# Reading a nanobody interface on a LysR family regulator

The surface this nanobody covers is mostly helical, with a few hydrophobic side chains set among charged and polar ones, and a loop at its edge. It belongs to a LysR family transcriptional regulator from Bacteroidota.

Target sequence: MGSKLLSEEIKFNYKIWLSTADDKGILGDGKWQILKAIEEHGSLVAATKALGITYRRTWGDLKKIEEMVGFAILDKERGGKDGGKSSLTPEGKRLVEAFDQFHIKMDQHMEAAFIEFRRMVNTRK

Starting nanobody: QVQLQESGGGLVQAGGSLRLSCAASGSSISLKRVGWYRQAPGKQREFVAISLFLATDYAGSVKGRFTISRDNAKNTVYLQMNSLEPEDTAVYYCNVKQFNREYWGQGTQVTVSA

All structures and outcomes here are computed, so experiments could tell a different story. Numbering runs sequentially along each chain and follows no antibody scheme.

At the start, CDR2 lies across target W32, V96 and I104, CDR1 meets target K36, E40 and D107, and CDR3 reaches target K11 and N13. Each variant is made from, and compared with, the current lead, initially this starting design.

## S30R/N100S

What happens when one polar side chain grows and another shrinks?

Prediction: A large loss. In the current lead, binder S30 and N100 hydrogen-bond to target E40 and N13, respectively. Changing their reach may break both bonds, although the variant has no reliable pose to confirm it.

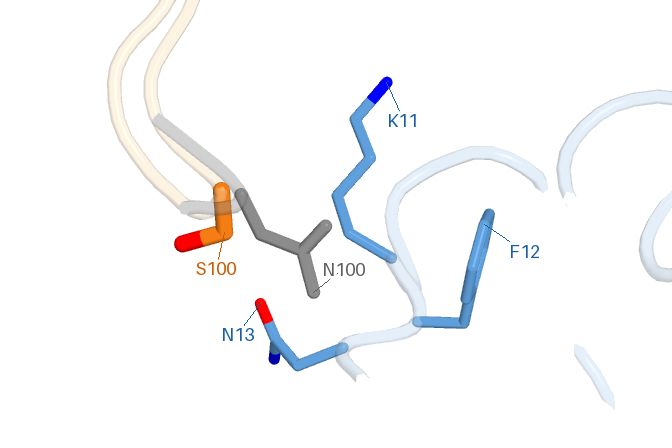
N100S near target K11 and N13, with the old side chain gray, the new one orange and target residues blue. Dashes in these pictures mark polar contacts in a single prediction; the description keeps to bonds found in a majority of the models.

## L52D/L54R/D57W/F99T

Can charges replace both CDR2 leucines, alongside a new tryptophan and threonine?

Prediction: The predicted loss is large. Binder L52 normally rests against target W32, D100 and I104, and L54 against K93, V96 and E97. Burying charges there is probably costly, and D57W also removes a salt-bridge partner for target K105.

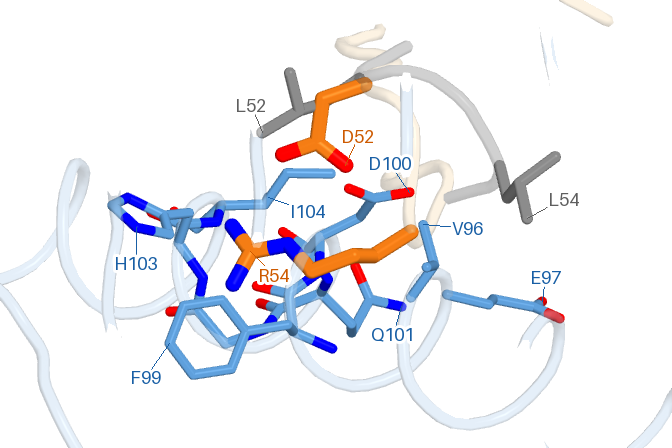
L54R and L52D beside target V96, D100 and I104.

## S30T/L52I/F53Y/L54Y

Do gentler mutations, adding branches and hydroxyls, suit this surface?

Prediction: They bring a large loss and no dependable pose. Binder F53 originally fits among target K36, E39, V96 and D100, flanked by the two leucines. Added hydroxyls or altered branching may spoil that fit.

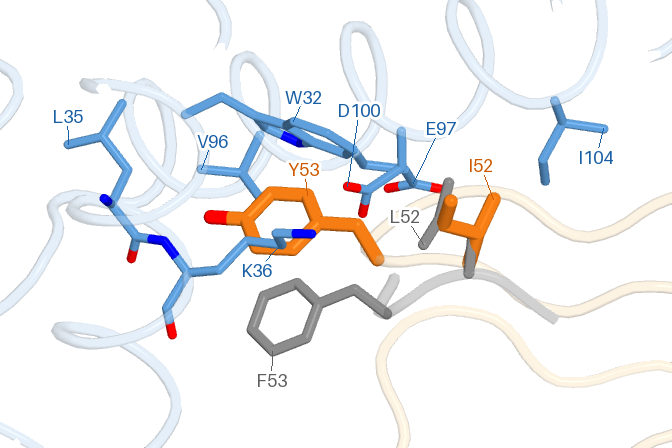
F53Y and L52I with target W32, K36, V96 and I104.

## L31S/Q98N

What follows from shortening a side chain in each of CDR1 and CDR3?

Prediction: Essentially no change, and the current lead stays. Binder S31 gives up leucine's packing against target K36 and E40 but keeps the backbone hydrogen bond to K36, suggesting that the leucine side chain is dispensable. Binder position 98 has no lasting contact either way, and L54 slips off target K93.

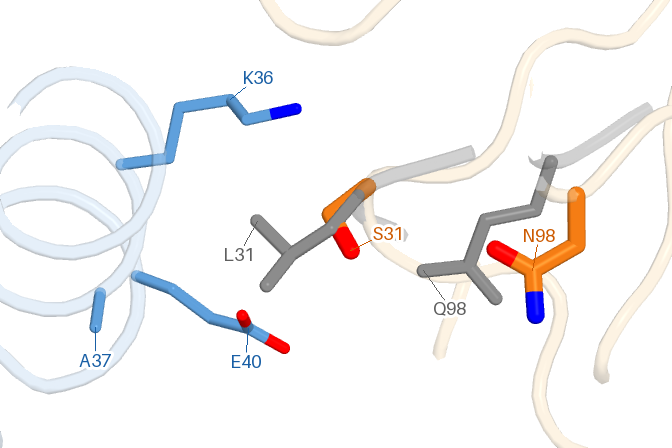
L31S and Q98N, shown with target K36, A37 and E40.

## S30T/N100R

How does threonine in CDR1 combine with arginine in CDR3?

Prediction: The pair gives a large loss. Threonine retains a hydroxyl that could serve target E40, while arginine may be too long for binder N100's place beside target K11 and N13. With the pose uncertain, either could be responsible.

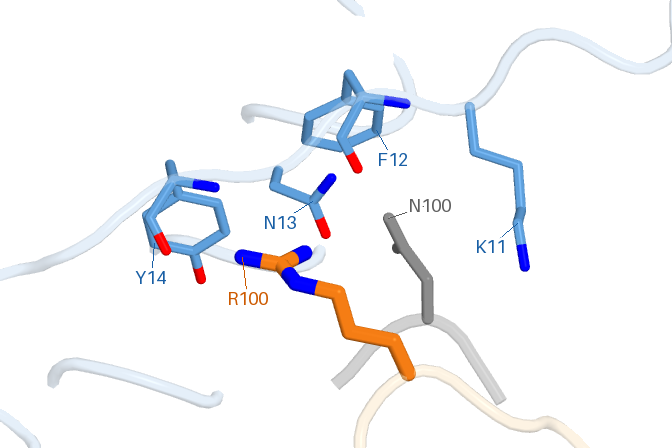
N100R beside target K11, N13 and Y14.

## S30G/F53H/A55L/N100K

What if all three binding loops change together?

Prediction: A large loss follows. Glycine lacks the hydroxyl that can bond to target E40, and histidine offers target V96 a more polar ring. Both are plausible costs, inseparable here from the longer side chains at binder 55 and 100.

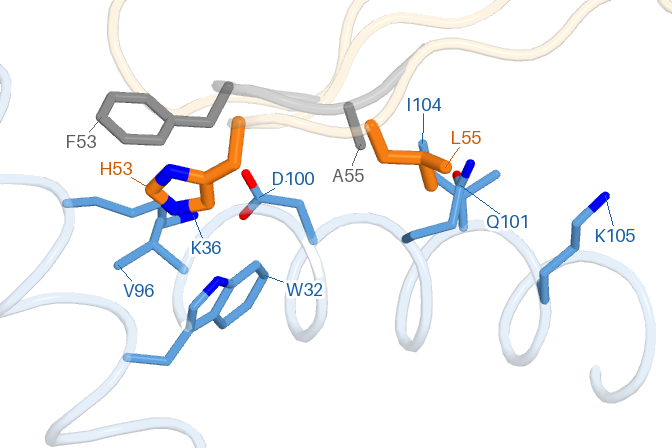
F53H and A55L among target K36, V96, D100 and Q101.

## I50V/L52H/F53Y/F99P

Does the target accept a less hydrophobic CDR2, with proline in CDR3?

Prediction: This variant shows a loss and cannot be placed reliably. Binder I50 and L52 both cover target I104 in the current lead, so a shorter valine and a polar histidine may weaken that cover.

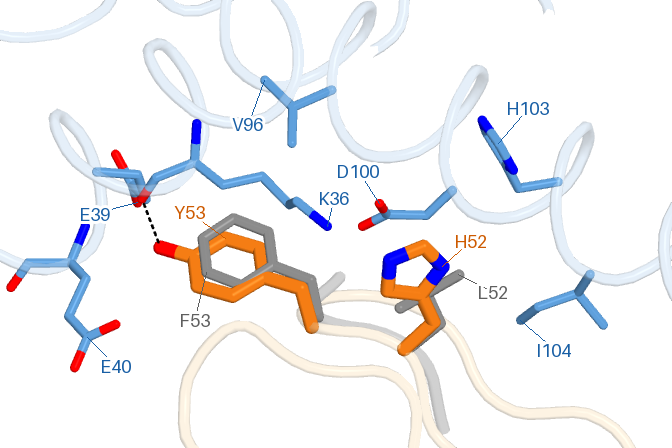
F53Y and L52H near target K36, V96, D100 and I104.

## L31F/L52W/L54R/F99Y

Is there room for larger side chains at all four positions?

Prediction: The outcome is a large loss. Tryptophan may overfill binder L52's space between target W32 and I104, and arginine would bring charge near target V96. No trustworthy pose settles the matter.

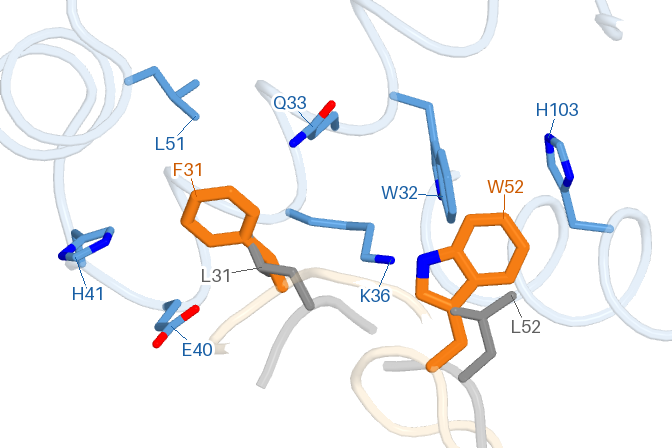
L31F and L52W with target W32, K36 and E40.

## L31I/A55Y

What comes of rebranching a leucine and replacing alanine with tyrosine?

Prediction: A large loss results. Binder A55 sits against target D100 and Q101, where a ring may not fit. Since binder position 31 tolerates serine, tyrosine is the likelier cause, though it is not tested alone.

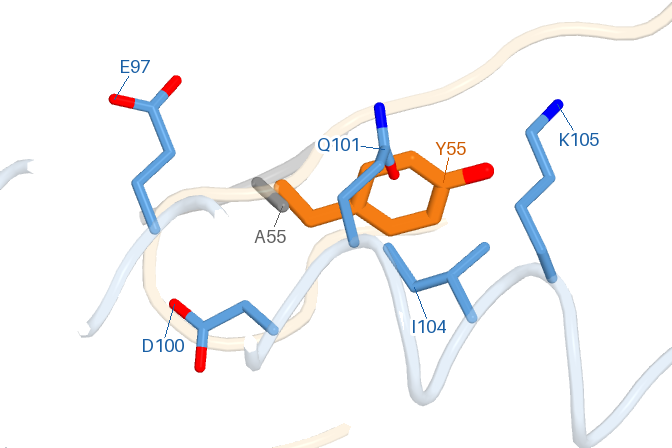
A55Y beside target D100, Q101 and I104.

## S28P/R33N/A55H/T56H

How do proline and asparagine in CDR1 fare with two histidines in CDR2?

Prediction: Together they produce a large loss. Asparagine cannot reproduce binder R33's salt bridge to target D107. The histidines may also displace the backbone at binder T56, which hydrogen-bonds to target Q101.

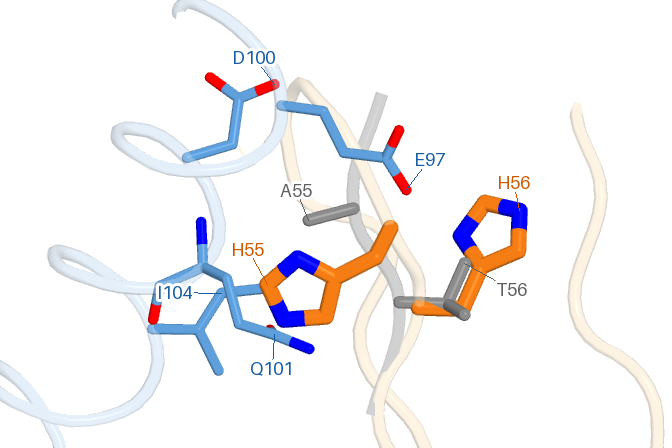
A55H and T56H near target D100 and Q101.

## L31Q/L54K

Can long polar side chains stand in for two leucines?

Prediction: The variant suffers a large loss. Lysine might seem a partner for target E97, but binder L54 also lies against target V96 and K93. Poorer packing and repulsion from K93 could outweigh that attraction, and glutamine's share is unknown.

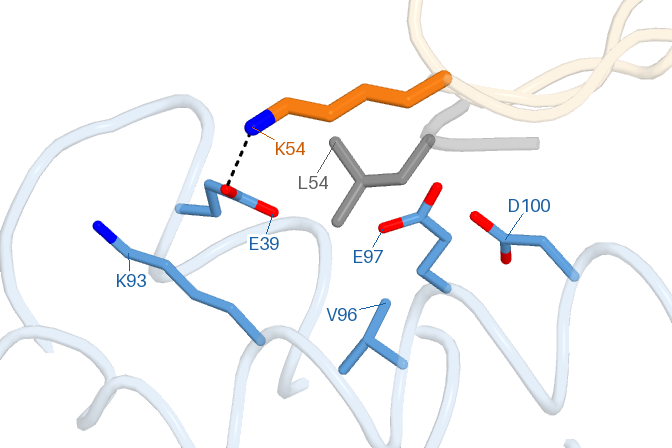
L54K among target K93, V96 and E97.

## D57V/K97Y

What is the effect of replacing an acid and a base with neutral residues?

Prediction: A large loss, with no credible pose. Binder D57 touches target I104 and pairs with K105, whereas binder K97 has no stable partner. Valine forfeits the salt bridge, but the contacts alone do not explain so large an effect.

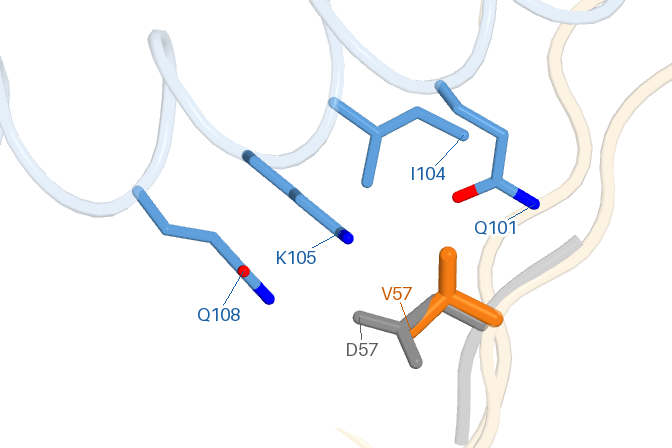
D57V beside target I104 and K105.

## L31V/L52Y/L54V/D57E

What if three leucines change shape while an acid grows longer?

Prediction: This set incurs a large loss. Valine may fall short of binder L54's contacts with target K93 and V96, while tyrosine may crowd target W32 and I104.

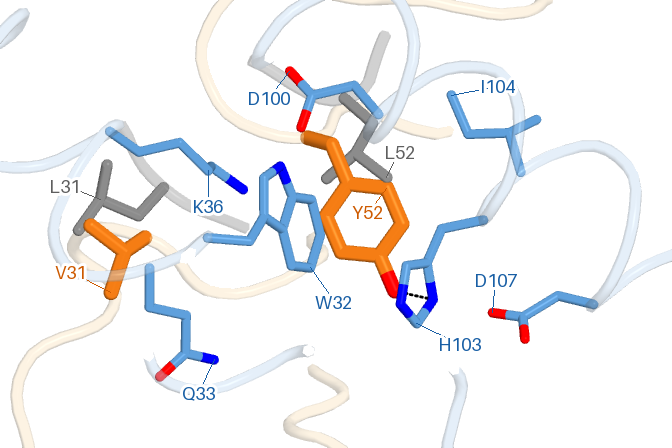
L52Y and L31V with target W32, K36 and I104.

## L54F/F99H/R101H/E102N

How does phenylalanine in CDR2 work with a revised CDR3?

Prediction: A gain, and all four mutations enter the current lead. Binder F54 keeps leucine's packing against target K93, V96 and E97 and its backbone hydrogen bond to D100, and now reaches target E39 too. The broad nonpolar ring appears to span the neighbouring helices, although binder F53 loses its contact with target D100.

In CDR3, H99 gives up a faint contact with target Q33, while H101 and N102, formerly without steady partners, graze target K11 and E111, respectively. The unchanged binder K97 gains a salt bridge to target D107. The benefit could come from either loop or both.

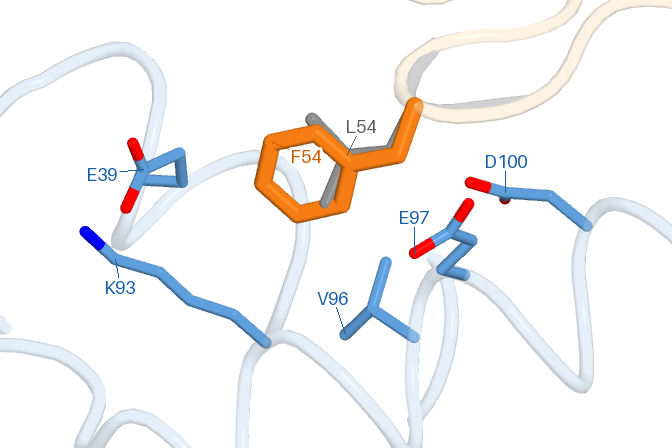
L54F among target E39, K93, V96, E97 and D100.

## S30D/R33L/L52I/T56V

Can the current lead take an acid in CDR1 and three aliphatic replacements?

Prediction: It takes a large loss. Binder R33 now pairs with both target D107 and E111, which leucine cannot do. Aspartate at binder 30 would also face target E40, probably turning a hydrogen bond into repulsion.

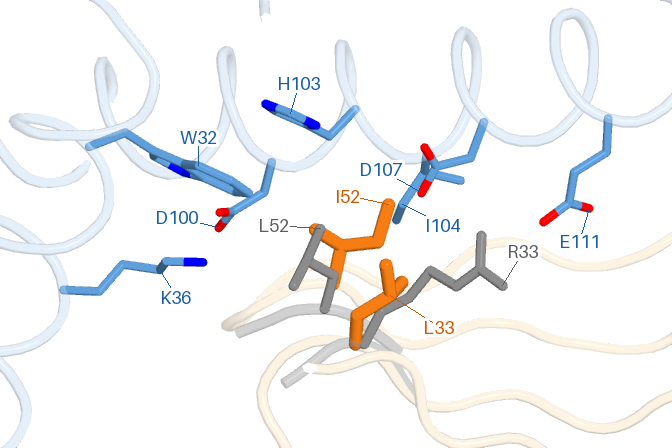
L52I and R33L near target W32, I104, D107 and E111.

## L31N/A55N/N100W/H101D

What do two new asparagines do alongside tryptophan and aspartate in CDR3?

Prediction: The combined loss is large. Tryptophan is unlikely to preserve binder N100's hydrogen bond to target N13, and asparagine may crowd binder A55's place against target D100 and Q101. The pose is too uncertain to tell.

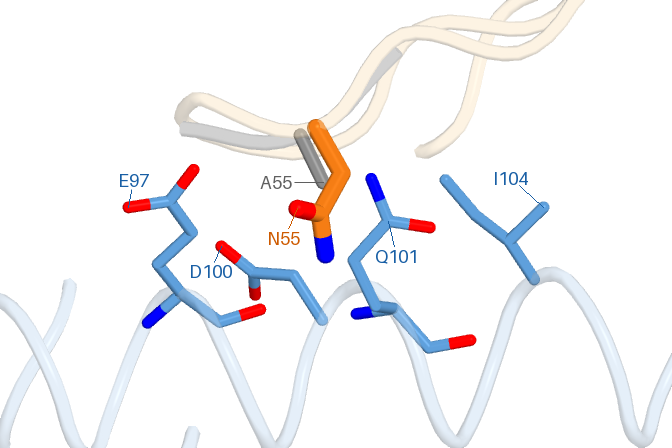
A55N beside target D100 and Q101.

## K32F/D57A

What happens when a lysine becomes phenylalanine and an aspartate becomes alanine?

Prediction: The pair delivers a gain and is carried forward. Binder F32 brushes target Q33, where lysine has no lasting contact. Binder A57 loses the salt bridge to target K105 and only skims I104, while binder L31 recovers its backbone hydrogen bond to target K36.

The K105 bridge thus seems dispensable in this setting. CDR1 may sit better, but the contacts explain little, and neither mutation is isolated.

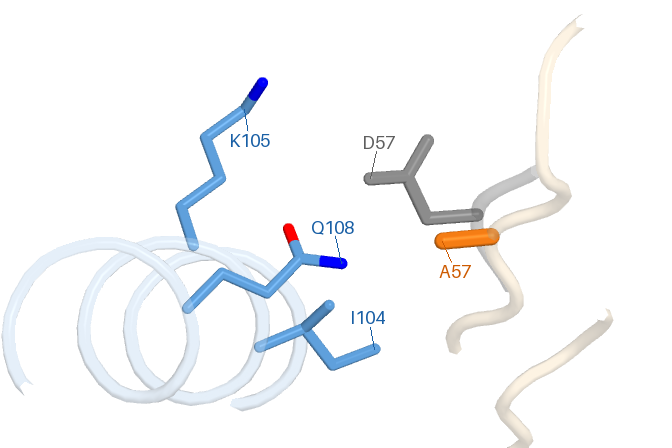
D57A with target I104, K105 and Q108.

## F53E/K97V

Can glutamate replace an aromatic ring while valine replaces a lysine?

Prediction: A large loss, so the current lead stands. Binder F53 lies against target K36, E39 and V96. Glutamate could attract K36, but probably sacrifices packing and repels E39. Valine also removes the charge that binder K97 offers target D107.

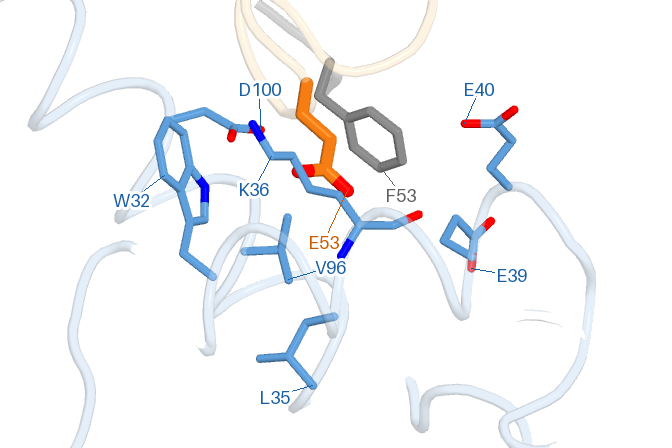
F53E among target K36, E39 and V96.

## The resulting design

The best design overall carries K32F/L54F/D57A/F99H/R101H/E102N. It shows a large predicted gain over the start, with moderate confidence in its modelled interface.

Final nanobody: QVQLQESGGGLVQAGGSLRLSCAASGSSISLFRVGWYRQAPGKQREFVAISLFFATAYAGSVKGRFTISRDNAKNTVYLQMNSLEPEDTAVYYCNVKQHNHNYWGQGTQVTVSA

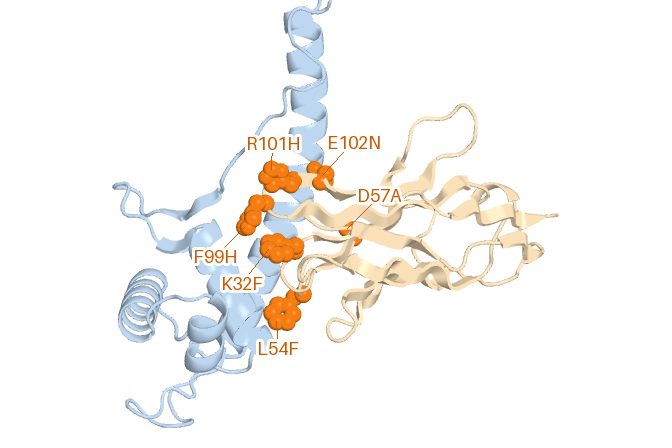
The whole final complex, with the target pale blue, the binder pale orange and side chains that differ from the start as orange spheres.

## What this target wants from a binder

The predictions favor a hydrophobic CDR2: I50 and L52 over target I104, L52 also against W32, and phenylalanines at binder 53 and 54 across target E39 and V96. A small binder residue 55 lies between the backbone hydrogen bonds to target D100 and Q101.

Around this core, they favor short polar side chains at binder S30 and N100, facing target E40 and N13, and positive ones at binder R33 and K97, facing target D107, with R33 also reaching E111. Binder 31 can be serine, and 57 can be alanine, at least alongside F32.

The predictions argue against charges at binder 52 to 54, bulk at 55, and removal of the basic partners of target D107. Even conservative mutations in the core appear in variants with predicted losses. Because every variant combines mutations, these preferences remain inferences about individual positions.